# Designing a nanobody against a phage DNA-binding domain

The site on this target, a DNA-binding domain protein from an unclassified Caudoviricetes phage, mixes two kinds of chemistry. Its helices and loops present hydrophobic side chains alongside charged groups, amides and exposed backbone. A binder has to cover the nonpolar surface without leaving the polar groups buried and unpartnered.

Target sequence: MFFIIHGAIVYLIETKRDLEMNIGKSISVACAMRTKTRGELAECLGVNKQTVSNWSQGHTSPKPFQMELIAAFFGMKTSEFIALGEDE

Starting nanobody (VHH): DVQLVESGGGLVQPGGSLRLSCAASGRSISDYTTGWFRQAPGKEREFVVAITRGGFTLDAVSLEGRFTISRDNAKNTVYLQINSLRPEDTAVYYCASVSVERDPYGYNPYGPDYWGQGTLVTVSS

The predicted pose of the binder on its target:
Amino acid sequence: MFFIIHGAIVYLIETKRDLEMNIGKSISVACAMRTKTRGELAECLGVNKQTVSNWSQGHTSPKPFQMELIAAFFGMKTSEFIALGEDE
Amino acid sequence: DVQLVESGGGLVQPGGSLRLSCAASGRSISDYTTGWFRQAPGKEREFVVAITRGGFTLDAVSLEGRFTISRDNAKNTVYLQINSLRPEDTAVYYCASVSVERDPYGYNPYGPDYWGQGTLVTVSS
């Protein structure tokens, strides 16, 4: 199913599952690449640390707007951020 | 629960500057993350810039920092300053907010996104 809302991020989420998306891995890798913590991400976005932990564990998913904010926090295009968590 | 109304769009010359306003009603914008998106003719809507509930500014990495967001809590208004306008900046500009509810899991499926109806910016050649 194809779903165009808020640009390319929704499109990538809905188009295909040949590569498994893992937002938690994306956050972990991006934190390492940018020398940032999950706590810093939570503070920046104004969410509690449990919110970020739930994203990291796959219990919940960020909304499309929040996905743009997360990628911007790490200084990445949203497509680049999502790609960090894709399986090898 | 929150209404967003954009204003300030219009026709401008390349190299000029423009300030857009997003007036909110209902609730204080300091409780939300608020940002700007744009949609050029024939293109998908793209993220421009946001000011987070935490008070930080986050820019779309692709837009070279020509877009500055600010917030005036007393007027319950968010502004977008666009500098060095280019023809490719021609688009409908939308103000948007996301509710960030206190939720043990962080995602609130009952907290909708709010969108304005947009304001047209045309950069003439």

Residues are numbered sequentially along each chain, not by an antibody scheme, and every substitution is in the binder. All structures and binding outcomes here are computed rather than measured.

## 1. L58V and Y107S

Leu58, in the binder's CDR2, rests against the target's Cys44, Leu69, Ala72 and Phe73, while Tyr107 in CDR3 grazes the target's Thr51 and Thr60. The predicted effect of L58V with Y107S is strongly detrimental, and the starting design stays.

The variant cannot be placed reliably on the target. Valine is shorter than leucine and may not reach into this hydrophobic patch, though the tyrosine change could also contribute.

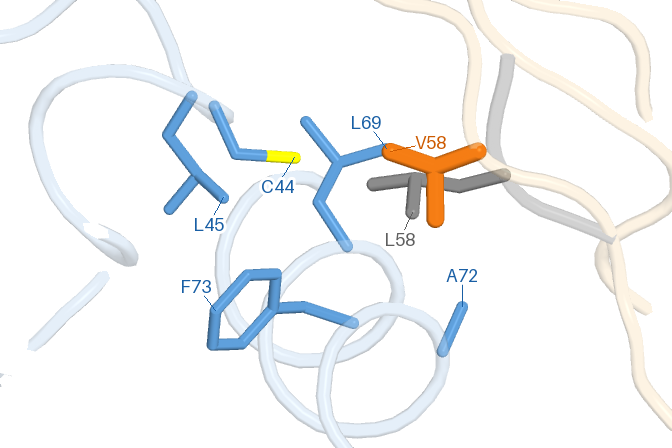
L58V with target Cys44, Leu45, Leu69, Ala72 and Phe73; in the close-ups, the old side chain is gray, the new one orange and target residues blue. In every panel, a dashed line is a polar contact in that particular model; the discussion ignores those that don't recur across predictions.

## 2. N108V and G111L

Both CDR3 positions lie by the target's Lys63: Asn108 brushes it, and Gly111 hydrogen-bonds to it through the backbone. After N108V and G111L, the binder is predicted to bind more loosely, so neither is kept.

Val108 settles against the target's Thr60, and Leu111 keeps only a glancing contact with the lysine. Two nonpolar side chains probably make poor company for its positive charge.

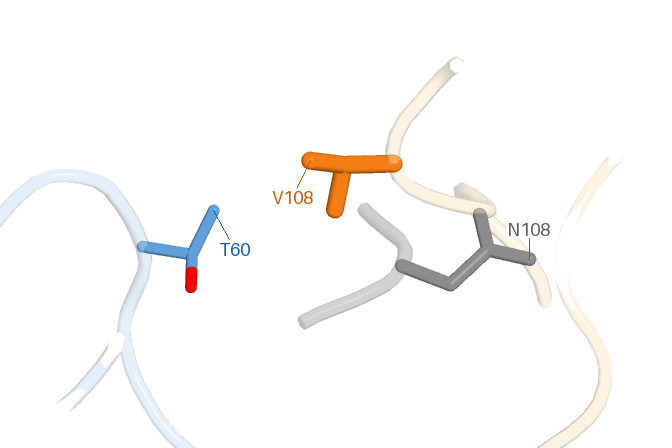
N108V with target Thr60, the old binder overlaid on the new pose.

## 3. A50R and D103G

The next changes are A50R, where the CDR2 alanine lies against the target's Phe65, and D103G, at a CDR3 position with no lasting contact. The computed outcome is a steep decline, and both are dropped.

No dependable binding mode emerges. A long, charged arginine plausibly crowds a nonpolar space that alanine fits, and glycine may also loosen CDR3.

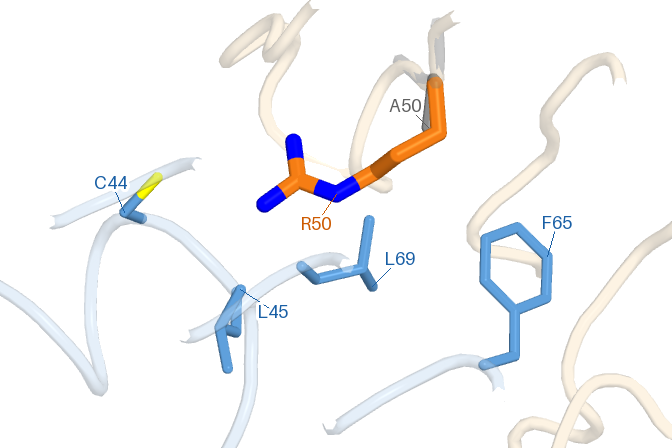
A50R with target Cys44, Leu45, Phe65 and Leu69, the variant overlaid on the earlier design's pose.

## 4. N108D and D113L

Asn108 and Asp113 of CDR3 each make only slight contact with the target's Lys63. Relative to the starting design, N108D with D113L makes the predicted interaction stronger, and this variant becomes the best design so far.

Asp108 forms a salt bridge with the lysine, and Leu113 leans on the target's Phe65. The binder's Thr33 shifts from target Leu69 to Phe65, and its Gly106 gains a backbone hydrogen bond to target Asn54, while Gly111 loses its bond to Lys63. Both substitutions plausibly help, one pairing charges and the other covering an aromatic ring, but their shares cannot be separated.

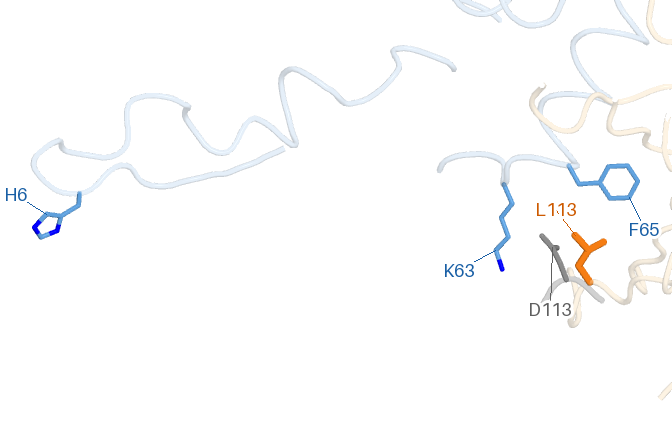
D113L with target His6, Lys63 and Phe65.

## 5. F56L and R102S

Phe56 of CDR2 covers the target's Glu43 and Cys44, and Arg102 of CDR3 has no persistent partner. With F56L and R102S, affinity is estimated to be lower than that of the best design so far, which is retained.

Leu56 touches only Cys44, Ser102 finds no partner, and the binder's Thr52 loses its hydrogen bond to the Cys44 backbone. The broad ring may help hold CDR2 against the end of this helix.

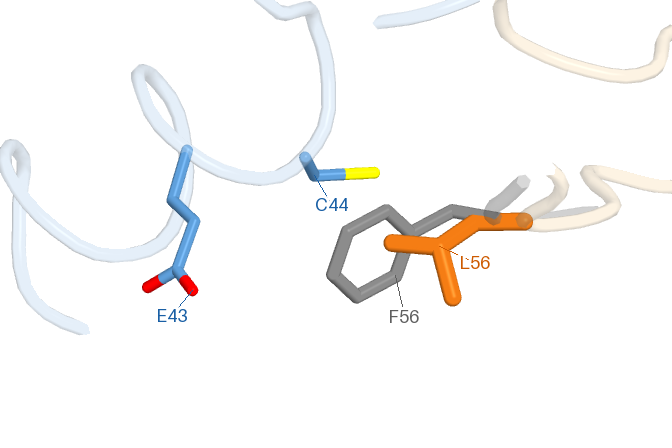
F56L with target Glu43 and Cys44.

## 6. F56M and L58Q

F56M replaces the ring over the target's Glu43 and Cys44, and L58Q replaces the leucine in the hydrophobic patch. Their modelled effect on binding is severely detrimental, and neither carries forward.

The prediction yields no trustworthy complex. Glutamine would put a polar amide among nonpolar side chains, while flexible methionine lacks phenylalanine's flat face, so CDR2 may lose both supports together.

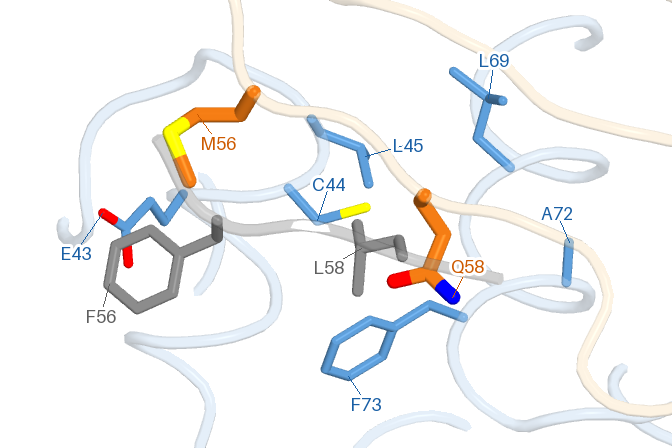
L58Q and F56M with target Glu43, Cys44, Leu45, Leu69, Ala72 and Phe73.

## 7. Y107F and Y110L

In CDR3, Tyr107 skims the target's Asn54, and Tyr110 lies against its Val47 and Gln66. After Y107F and Y110L, the binder is expected to bind less tightly, and the pair is set aside.

Neither new residue holds a contact. Tyr110 had more to lose, which suggests that leucine cannot span the space its ring fills.

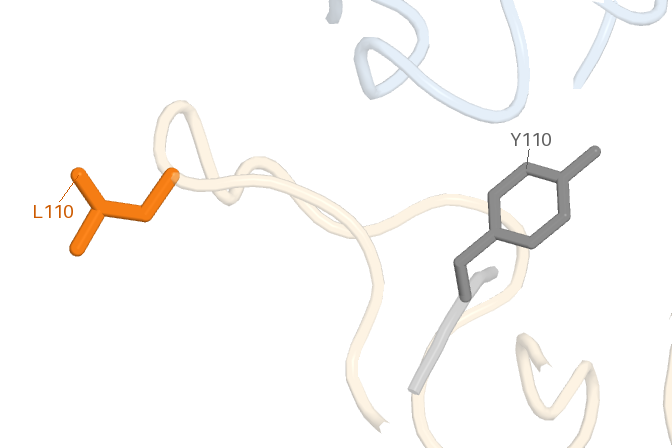
Y110L, the old binder overlaid on the new pose, with no target residue near enough to draw.

## 8. T52R and L58F

Two CDR2 residues grow. T52R replaces a threonine that touches the target's Cys44 and hydrogen-bonds to its backbone, and L58F puts a ring in the hydrophobic patch. The predicted outcome is a sharp decline, leaving the best design so far unchanged.

The binder's position becomes uncertain. Both side chains may be too bulky for this close-fitting region, even though phenylalanine is hydrophobic.

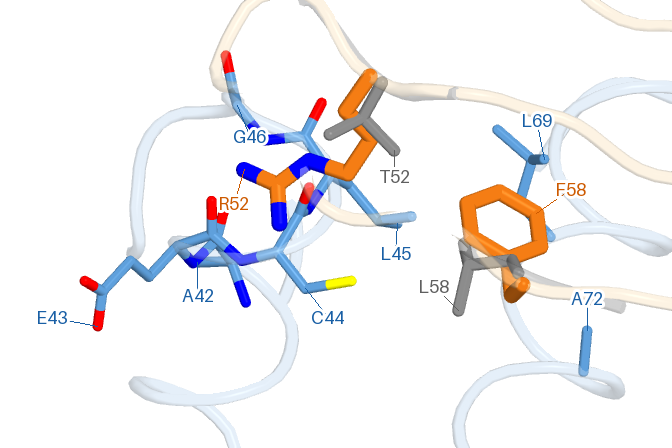
T52R and L58F with target Ala42, Glu43, Cys44, Leu45, Gly46, Leu69 and Ala72, the variant overlaid on the earlier design's pose.

## 9. L58S and P112G

L58S shortens the side chain in the target's hydrophobic patch, and P112G removes a CDR3 proline that makes no regular contact. Relative to the best design so far, they make the computed interaction much weaker and are discarded.

No convincing placement is found. Small, polar serine would leave the patch largely uncovered, and glycine may cost the loop some rigidity.

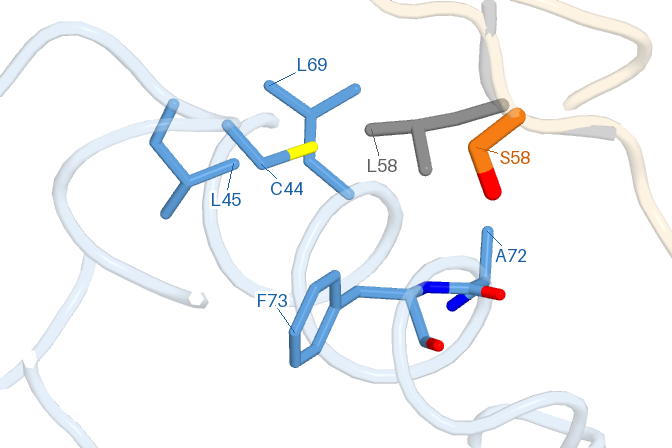
L58S with target Cys44, Leu45, Leu69, Ala72 and Phe73, the variant overlaid on the earlier design's pose.

## 10. P104F and G106T

In CDR3, Pro104 brushes the target's Asn48, and the Gly106 backbone hydrogen-bonds to the target's Asn54. Affinity with P104F and G106T is estimated to be far below that of the best design so far, so neither stays.

Both positions lose contact, and the binder's Thr33 and Phe47 come away from target Phe65. Proline and glycine have unusual backbone preferences, so replacing them may reshape the loop and shift the whole binder.

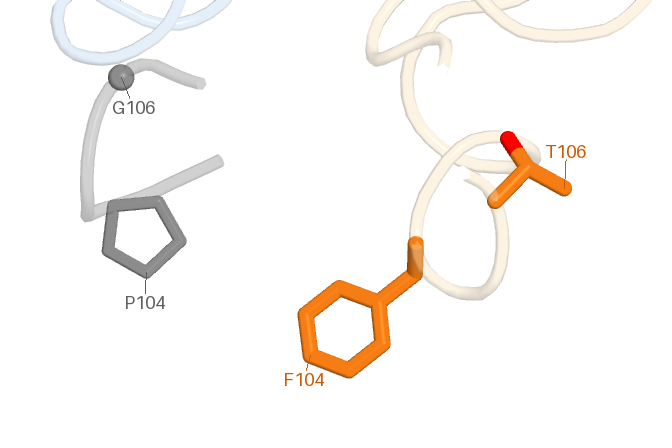
G106T and P104F, the old binder overlaid on the new pose, with no target residue near enough to draw.

## 11. L58P and G106H

L58P alters the leucine in the hydrophobic patch, and G106H alters the glycine bonded to the target's Asn54. The predicted effect is heavily detrimental, and both are left behind.

The model settles on no reliable arrangement. Proline lacks leucine's reach and may distort the CDR2 strand, while histidine may not fit where glycine does.

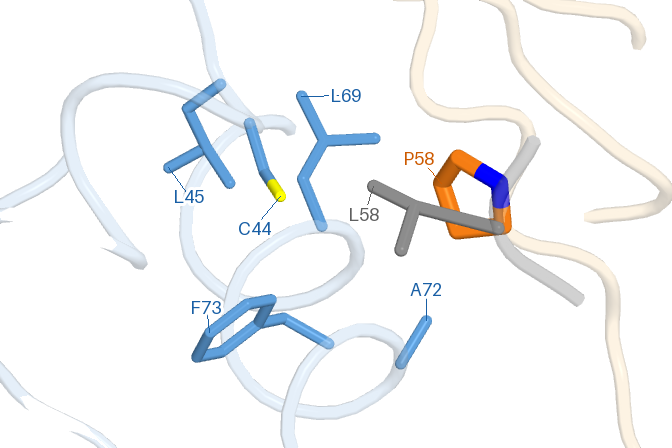
L58P with target Cys44, Leu45, Leu69, Ala72 and Phe73.

## 12. G54N and Y107N

The binder's Gly54, in CDR2, has no stable contact, and its Tyr107 only skims the target's Asn54. After G54N and Y107N, the binder is predicted to bind tighter, and this becomes the best design so far.

The binder's new Asn54 hydrogen-bonds to the target's Glu43 backbone, and neighboring Arg53 now rests on target Gly46. Asn107 lightly touches the target's Asn54 and Thr60. Small amides seem to suit these polar margins, although neither substitution is tested alone.

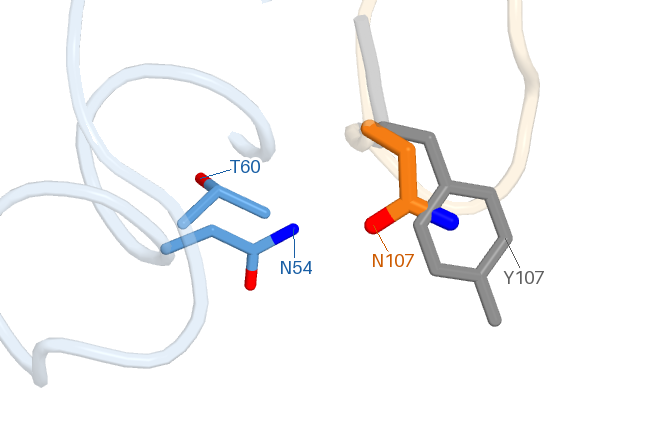
Y107N with target Asn54 and Thr60.

## 13. T52S and V100G

Two side chains shrink. T52S trims the threonine that lies against the target's Cys44 and Leu45, and V100G removes a CDR3 valine that grazes its Gly46 and Val47. The modelled outcome is a decline, and neither is adopted.

Ser52 keeps the hydrogen bond to the Cys44 backbone but nestles only against Leu45, and Gly100 just brushes Gly46. The binder's Gly111 regains its bond to target Lys63, but Gly106 loses its own to target Asn54, and Thr33 and Phe47 leave target Phe65. The missing bulk may let the binder sit less snugly.

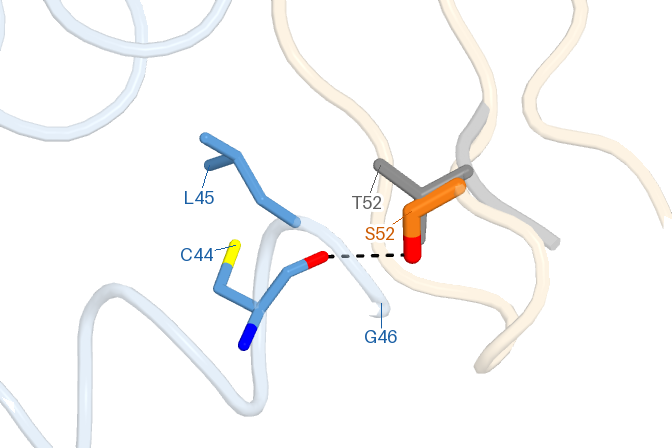
T52S with target Cys44, Leu45 and Gly46.

## 14. N54Q and R102S

The binder's Asn54 hydrogen-bonds to the target's Glu43 backbone, and its Arg102 now just reaches target Asn48. N54Q with R102S makes the predicted interaction neither stronger nor weaker, so the best design so far stands.

Gln54 gives up the hydrogen bond and rests on target Gly46, a contact the binder's Arg53 loses. Ser102 has no steady partner. The bond to Glu43 therefore looks dispensable, and the tolerance of R102S here points toward F56L as the problem in variant 5.

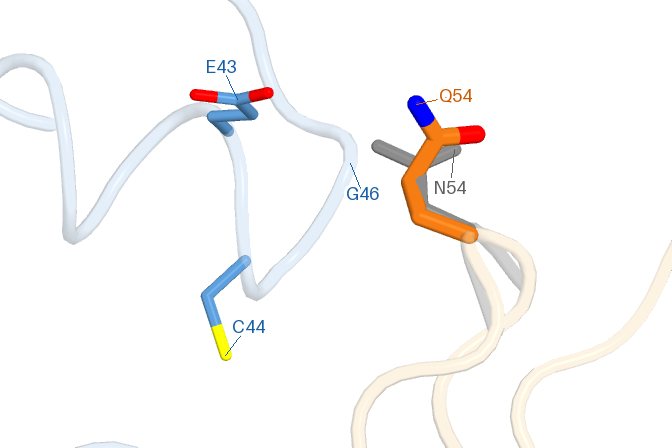
N54Q with target Glu43, Cys44 and Gly46.

## 15. L58R and L113E

L58R and L113E put charges in place of the leucines on the target's hydrophobic patch and on its Phe65. This variant's affinity is estimated to be much lower than that of the best design so far, and it is not kept.

No credible complex forms in the model. Either charge would probably have to shed water against a nonpolar surface that offers little in return.

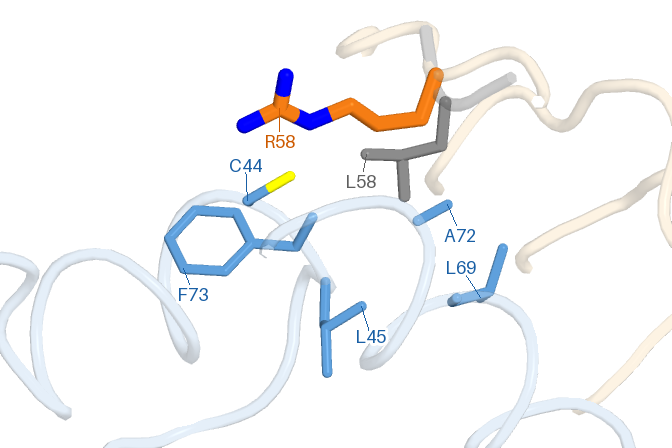
L58R with target Cys44, Leu45, Leu69, Ala72 and Phe73.

## 16. L58I and D59E

In CDR2, L58I swaps the leucine in the patch for its isomer, and D59E lengthens an aspartate that grazes the target's Ala72. The computed effect is strongly detrimental, and both are passed over.

Ile58 still meets the target's Cys44, Leu69 and Ala72 but misses Phe73, while Glu59 grazes Ala72 as before. The binder's Gly106 loses its bond to target Asn54. Leucine's branching may matter, but these modest changes do not fully explain so large a drop.

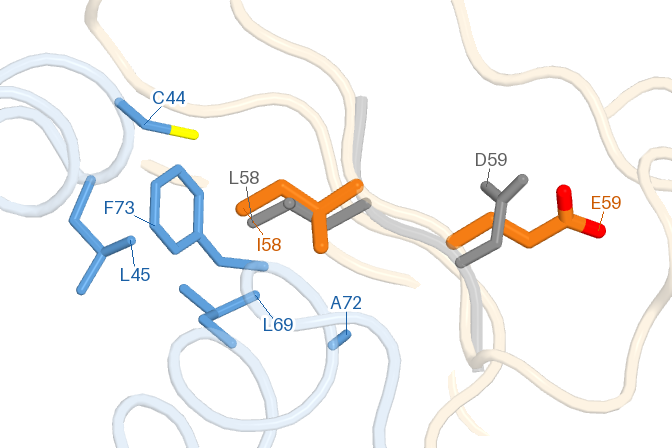
L58I and D59E with target Cys44, Leu45, Leu69, Ala72 and Phe73.

## 17. Y105S and P109D

In CDR3, the Tyr105 backbone hydrogen-bonds to the target's Asn54, and Pro109 makes no consistent contact. After Y105S and P109D, the binder is expected to bind tighter, and both are carried forward.

Asp109 forms a salt bridge with the target's Lys63, hydrogen-bonds to Gln66 and rests against Thr51. The Ser105 backbone bonds to target Gln50, and Gly106 switches from target Asn54 to Asn48. Asp108 now lies against Asn48 and bonds through its backbone to Thr51. The pair appears to reseat the loop on this polar surface, with Asp109 taking over the salt bridge.

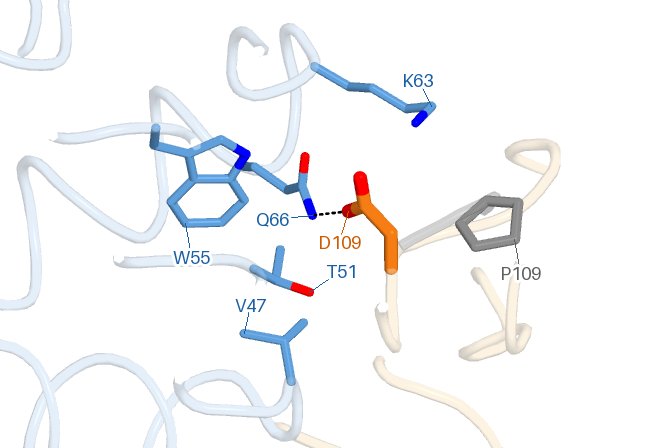
P109D with target Val47, Thr51, Trp55, Lys63 and Gln66, the old binder overlaid on the new pose.

## The resulting design

Variant 17 is the best overall, carrying G54N, Y105S, Y107N, N108D, P109D and D113L. It is predicted to bind far better than the starting design, and its interface is modelled with confidence.

Final sequence: DVQLVESGGGLVQPGGSLRLSCAASGRSISDYTTGWFRQAPGKEREFVVAITRNGFTLDAVSLEGRFTISRDNAKNTVYLQINSLRPEDTAVYYCASVSVERDPSGNDDYGPLYWGQGTLVTVSS

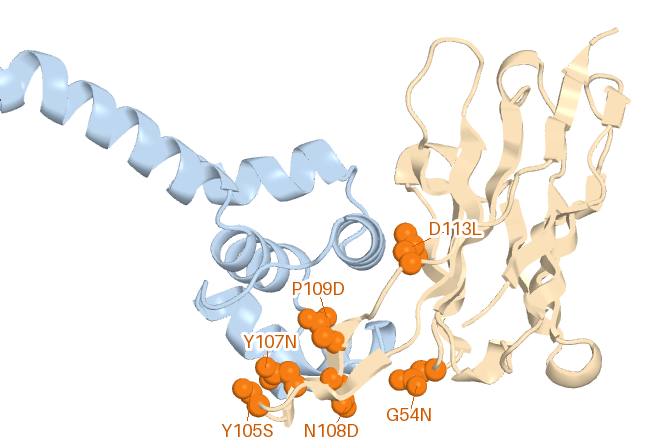
The final complex, with the target pale blue, the binder pale orange and side chains that differ from the start as orange spheres.

## What this target wants from a binder

The predictions favor leucine at binder position 58, against the target's Cys44, Leu69, Ala72 and Phe73. Every variant replacing it fares far worse, although each also carries a second substitution. Nearby, they favor Phe56 over the target's Glu43 and Cys44, and a compact Thr52 bonded to the Cys44 backbone.

The target's Phe65 is another hydrophobic focus, surrounded by the binder's Thr33, Phe37, Phe47, Ala50, Val98, Tyr110 and Leu113. Tyr110 also spans the target's Val47, Gln66 and Leu69, and framework Val61 covers the loop from target Gly75 to Lys77.

For CDR3, the predictions favor an aspartate within reach of the target's Lys63, with glycine at 106 and small polar residues at 105, 107 and 108 facing the target's Asn48, Gln50, Thr51 and Asn54. Binder positions 54 and 102 appear more forgiving. The changes to avoid, on this computed evidence, are charges on the hydrophobic surfaces, extra bulk at 50, 52 or 106, and loss of the rings at 56 and 110.